Designing a minibinder against a HEPN AbiU2-like protein

The target is a HEPN AbiU2-like domain-containing protein from Cyanophyceae.

Target sequence: MTQKIDELLQAISGELGELHLKWLLFSQLYEDKEIVDLLNESAPTFFGVCQSVFLNDITLSISRLTDSSKTGDKENLTLARILDSIDPSLVQLKTELVETLEIIKNSCDFARKHRNRRVAHTDLKTYFQDHPEPLLSITKEKIEEALLGLRTFVNKVELHFTQNETGYEYLAVAEGASSLIGCLYDAKSYRDQ

Starting binder: MSEEEKIKKLMLEKFDEVMKSGEYKKIGFGVIRKNRKEKSYSLLIYDPETKRLVEVAKIYKEE

Structure prediction before any mutation:
Amino acid sequence: MTQKIDELLQAISGELGELHLKWLLFSQLYEDKEIVDLLNESAPTFFGVCQSVFLNDITLSISRLTDSSKTGDKENLTLARILDSIDPSLVQLKTELVETLEIIKNSCDFARKHRNRRVAHTDLKTYFQDHPEPLLSITKEKIEEALLGLRTFVNKVELHFTQNETGYEYLAVAEGASSLIGCLYDAKSYRDQ
Amino acid sequence: MSEEEKIKKLMLEKFDEVMKSGEYKKIGFGVIRKNRKEKSYSLLIYDPETKRLVEVAKIYKEE
């Protein structure tokens, strides 16, 4: 294994860890209706914007990780870049990774479609041409399937080169969204006195 | 309790110690990494400035 692959793995592993954290925080805030009701009582505009920002950032990250290895002359920090950097003599590993990446690209298609709509709307020329397609339904199941695929690919590469397996889905979080939710409940209790 | 559950518990205790030290205040989250060759478990903390998971503790499986 070369220094280049090690650097790619470290960078992507960090991004993948942060992605899992963002999904955890999003889930803590928006999965439970009772908690969502509390958010709406407390700061509806703020948490509404936060929900959109979290979801857009999570889907953008999923989309970026599954992009092509290069865009023109620029090398992208992607799963495909890792695959392209592996010695061709490692035929069995590369065959497994090609198959895994193909599955991941299919399960992550929703994220690339979401990004493509956002790009079309942020370019002023494209914005005035009007892309009225509705926002695709992004579900918990789609995101979790995507995250499973991403960490499966990265762990296959890590296991081969470093003997490591990282539990990205087994996070320890010091003050997650639960601490904020607790503060909001305390404020509600005070208001209801 | 399974050996893996014992390791997770120990790593959560280590995580709490690291967070109290103040060295990694910026974003307090970490993950557990298993190394099959060393037969070890590592606690990694996310550093948002470098965007890397950084090893802050390691324990070896006893055998």

All structures and outcomes here come from computer prediction, and none has been confirmed by experiment.

1. Q: What happens when the binder receives L12F, R33F and K37Q?

A: Predicted affinity falls sharply. On the binder's first strand, R33 forms a salt bridge with target E158 and hydrogen bonds with target S13 and T166, none of which phenylalanine can supply. In the first helix, F12 adds contact with target L171, while loop residue Q37 only grazes target Q163. The lost polar contacts may contribute, but the three edits cannot be separated. The starting binder remains the working design.

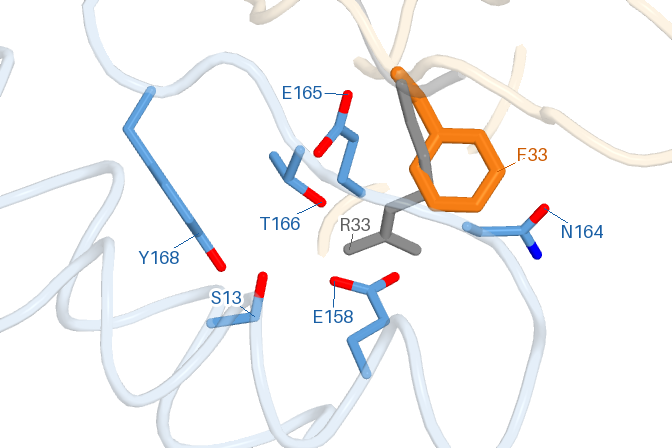
R33F near target S13, E158, N164 and T166, with the old side chain gray, the new one orange and target residues blue. Each close-up shows one of several predicted models, with close polar atoms joined by dashes; the text counts only contacts that most of the models share.

2. Q: How does the binder fare with G28Y, F29V and L53T?

A: This variant scores below the working design and is set aside. F29, on the first strand, lies against target G17, E18, L21, L171 and V173, whereas the smaller valine reaches only L21. T53, on the third strand, loses leucine's contacts with target S13 and G14. Loop residue Y28 keeps the backbone hydrogen bond to target A174. Reduced packing is the likely cost.

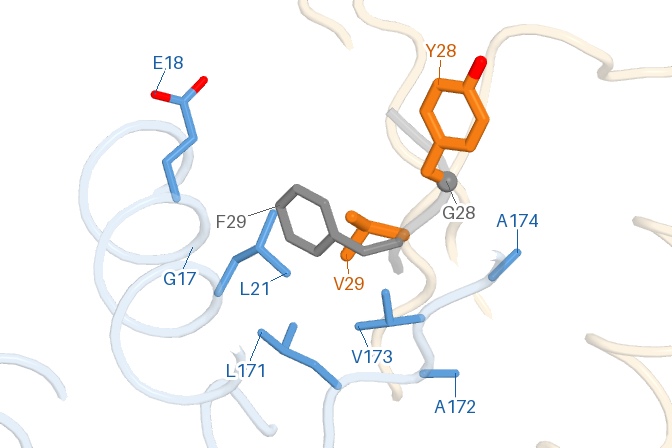
F29V and G28Y beside target L21, L171, V173 and A174.

3. Q: What do F15I, F29M and Y46E do together?

A: They are predicted to diminish binding greatly and are dropped. The complex cannot be modelled reliably, so only the old contacts offer clues. Three rings go at once: F15, in the first helix, covers target A172 through A174; F29 spans the patch around target L21; and Y46, on the second strand, hydrogen-bonds to target E18. A glutamate there might also repel E18.

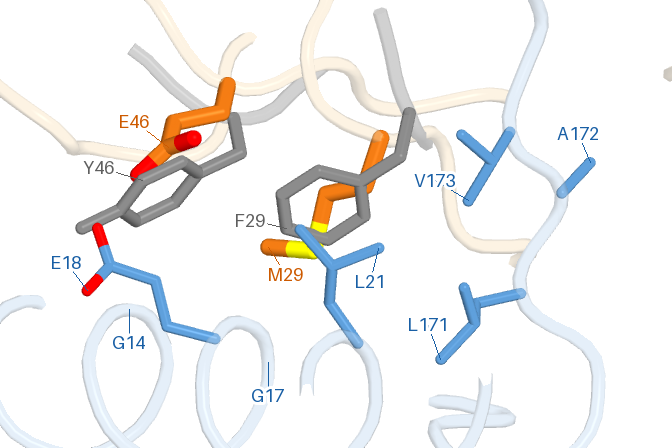
F29M and Y46E with target G14, E18, L21 and V173.

4. Q: Where do I32Y, N35H and L53H lead?

A: Predicted affinity falls, and the working design stands. On the first strand, Y32 keeps its backbone bond to target G167 and gains contact with target Y170. H35 still hydrogen-bonds to target N164 but loses asparagine's bond to the backbone of target T162. H53 touches target S13 but no longer G14. These losses may outweigh the added aromatic contact.

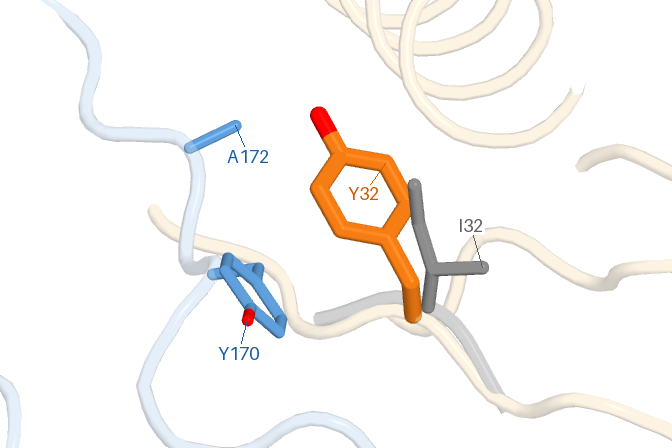
I32Y next to target Y170 and A172.

5. Q: What follows from G28I, F29V and R33H?

A: The variant scores far below the working design and is discarded. No dependable arrangement of the two chains emerges. Shrinking F29 and removing R33's long, charged side chain could weaken two parts of the same strand, though isoleucine may also suit the loop less well than flexible glycine.

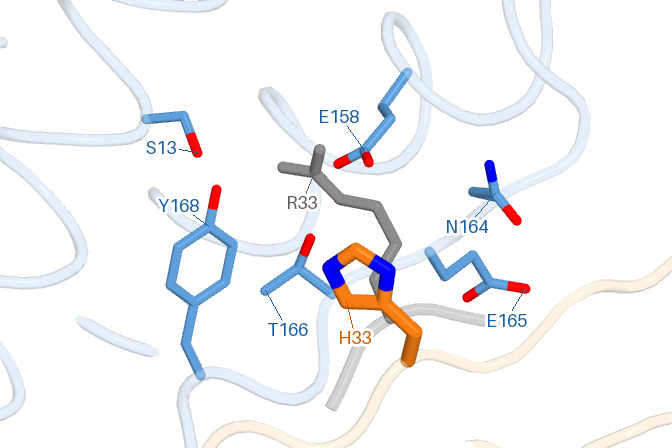
R33H among target S13, E158, N164 and T166.

6. Q: What is the effect of R36Y alone?

A: It is predicted to boost binding, and this variant becomes the working design. In the loop after the first strand, arginine touches target L159 and forms a salt bridge with target E165. Tyrosine lies against L159, Q163 and E165, hydrogen-bonds to E165 and keeps the backbone bond to Q163. A broad ring with a polar tip seems to suit this partly hydrophobic site better than a positive charge.

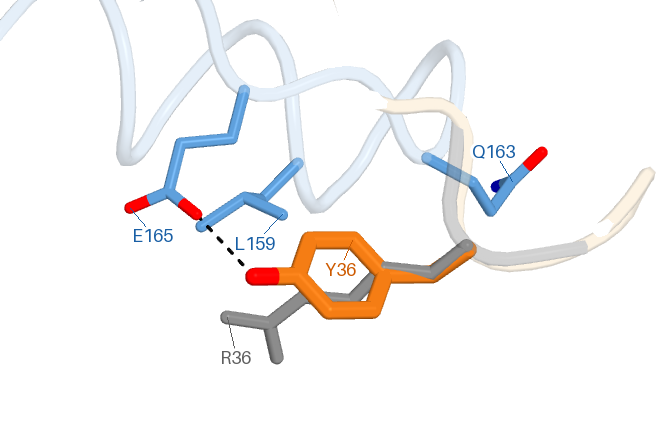
R36Y with target L159, Q163 and E165.

7. Q: How do F15Y, F29Y and Y46V compare with the working design?

A: Predicted affinity is about level, and the edits are not kept. Y15 retains its packing and adds a hydrogen bond to the backbone of target A174, while binder G28 loses its own bond there. Y29 covers much the same patch as phenylalanine, trading target V173 for E18. V46 gives up the hydrogen bond to target E18 and most of its contact. Gains and losses may cancel.

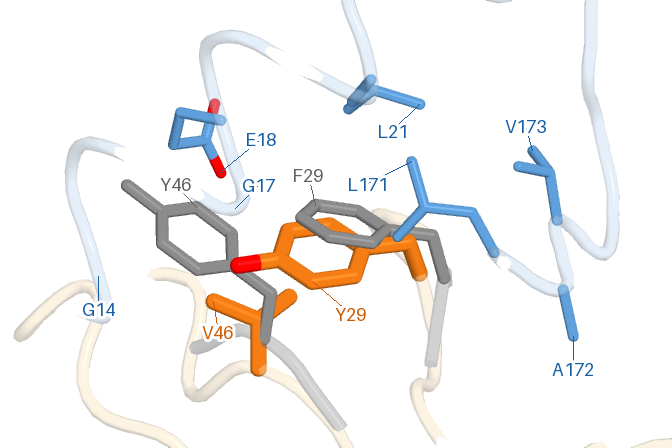
F29Y and Y46V near target G14, E18, L21 and L171.

8. Q: What does R33Q do by itself?

A: The variant scores about even with the working design, which stays in place. Glutamine loses the bonds to target E158 and S13, but still hydrogen-bonds to target T166 and rests against N164. The salt bridge therefore looks dispensable. The T166 bond, which phenylalanine lacks in variant 1, may matter more.

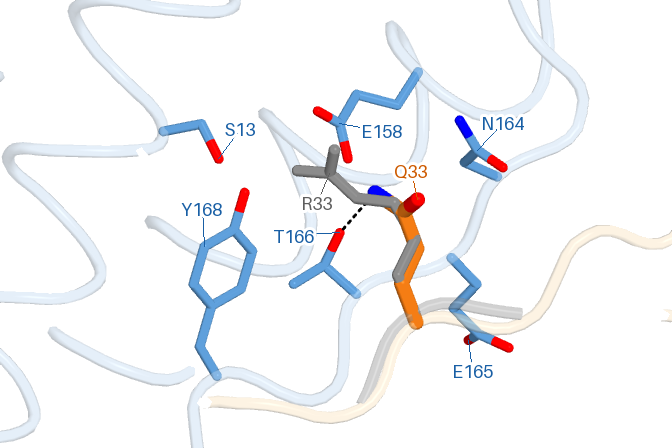
R33Q beside target S13, E158, N164 and T166.

9. Q: What comes of L12M, N35Q and R52Q?

A: The variant is predicted to bind worse and is not adopted. M12 touches target A172 just as leucine does. Q35, one carbon longer than asparagine, loses the hydrogen bonds to target T162 and N164, suggesting that reach matters here. On the third strand, Q52 gives up arginine's packing against target Q10 and A11, which could also contribute.

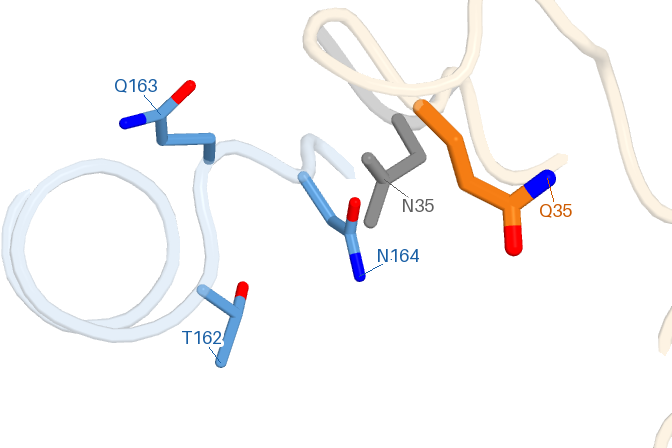
N35Q with target T162, Q163 and N164.

10. Q: What does Y46F change on its own?

A: Predicted affinity holds steady, so the working design keeps tyrosine. Phenylalanine preserves the packing against target G14 and E18 but has no hydroxyl to bond with E18. Binder K51 now forms a salt bridge with that glutamate, perhaps making up the difference.

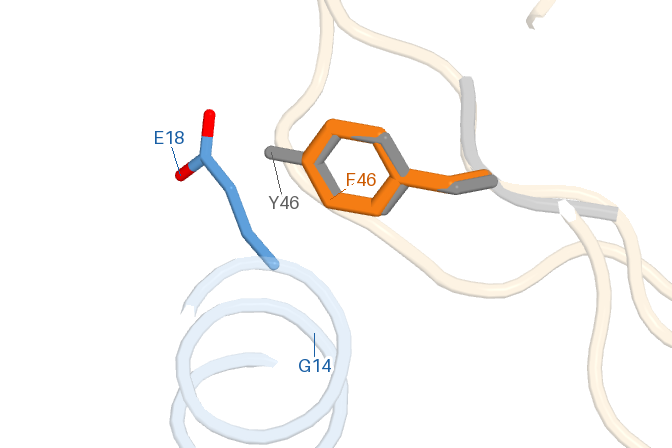
Y46F alongside target G14 and E18.

11. Q: How does the binder respond to K8W, N35Y and R52M?

A: It scores below the working design, and the edits are left behind. In the first helix, W8 extends lysine's contact with target Y170 to L171 and A172. However, Y35 loses both of asparagine's hydrogen bonds, and M52 touches target Q10 but not A11. As in variants 4 and 9, the bond to target T162 disappears, which points toward asparagine at position 35 without isolating its effect.

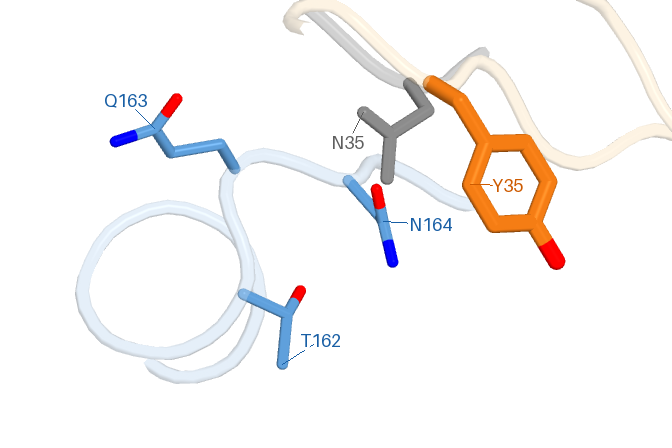
N35Y near target T162, Q163 and N164.

12. Q: What results from F29V, Y46W and L53M?

A: These edits are predicted to diminish binding, leaving the working design unchanged. V29 touches target L21 and L171 but misses G17 and V173. W46 keeps target G14 and loses E18, while M53 makes no lasting contact where leucine has only glancing ones. Valine again seems too small to replace the ring at 29, though it is never tested alone.

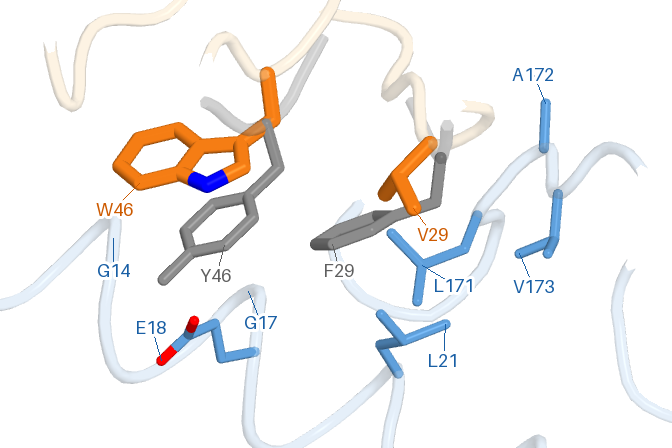
F29V and Y46W with target G14, E18, L21 and V173.

13. Q: What happens with K26E, I27Y and R33Q?

A: Predicted affinity rises, and all three edits enter the working design. In the loop before the first strand, I27 only brushes target L21, whereas Y27 lies against target E18 and hydrogen-bonds to it. Position 26 has no stable target contact before or after, and Q33 behaves as in variant 8. Since R33Q alone is neutral, Y27 is the likeliest source of the gain, although an indirect effect of K26E remains possible.

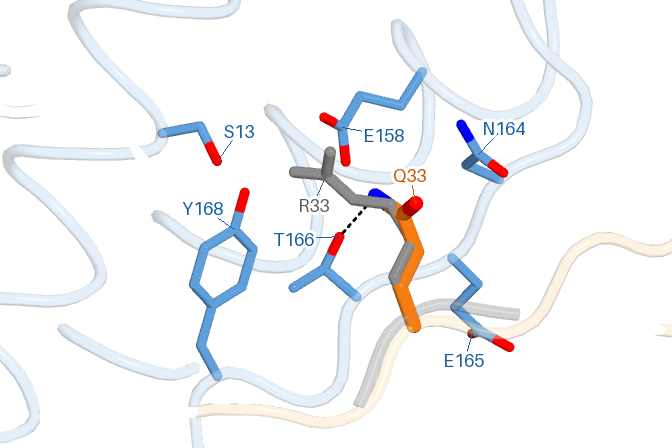
R33Q amid target S13, E158, N164 and T166.

14. Q: What do M11L, Y46F and K51R bring?

A: The variant is predicted to bind better and becomes the working design. On the third strand, K51 makes only faint contacts, while R51 forms a salt bridge with target E18. F46 keeps its packing but loses its hydrogen bond to E18. Y46F alone is neutral in variant 10, so arginine may be the better partner for this glutamate. Position 11, in the first helix, has no consistent target contact, and its share is unknown.

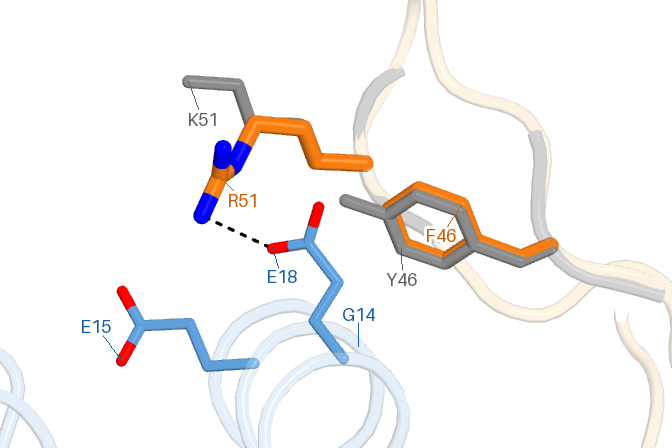
Y46F and K51R with target G14, E15 and E18.

15. Q: How do F15W, Y27K and V31D play out?

A: Predicted affinity falls steeply, and the edits are rejected. W15 covers the same target residues as phenylalanine, but K27 loses tyrosine's contact with target E18. On the first strand, V31 sits against target T166 and G167, whereas D31 touches Y168 instead. Placing a charge at this packed position may be costly, though no single edit can be blamed.

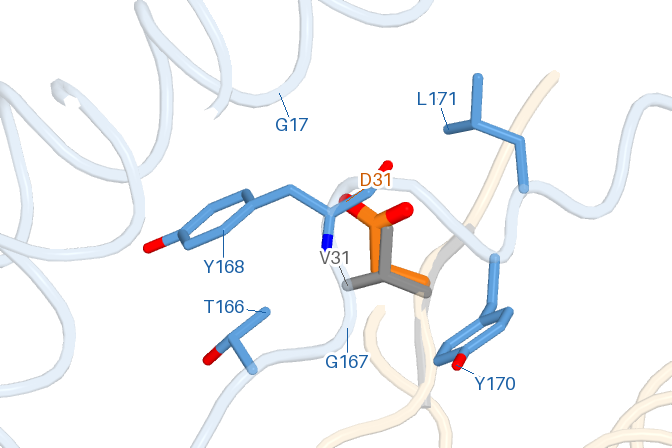
V31D near target T166, G167 and Y168.

The best design is variant 14, which carries M11L, K26E, I27Y, R33Q, R36Y, Y46F and K51R and is predicted to bind far better than the starting binder.

Final binder: MSEEEKIKKLLLEKFDEVMKSGEYKEYGFGVIQKNYKEKSYSLLIFDPETRRLVEVAKIYKEE

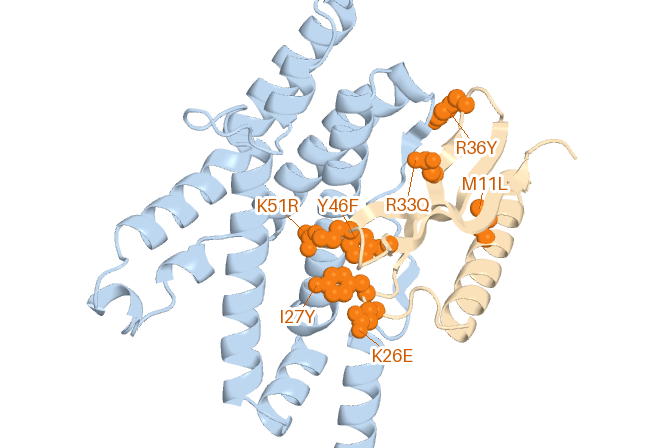
The final complex, with the target pale blue, the binder pale orange and side chains that differ from the start as orange spheres.

The predictions favor a binder whose first strand and flanking loops pair with the target backbone, through positions 28, 30, 32, 34 and 36 bonding to target A174, A172, G167, E165 and Q163. Along this stretch, they favor an aromatic ring at 29 over target L21, L171 and V173, valine at 31, glutamine or arginine at 33 for target T166, asparagine at 35 for target T162 and N164, and tyrosine at 36 between target L159 and E165.

Elsewhere, they favor binder F15 over target A172 through A174, with Y27, F46 and R51 gathered around target E18 and R52 against target Q10 and A11. The warnings come from combined edits and are less certain: avoid valine or methionine at 29, aspartate at 31, rings at 33, larger side chains at 35 and replacing L53.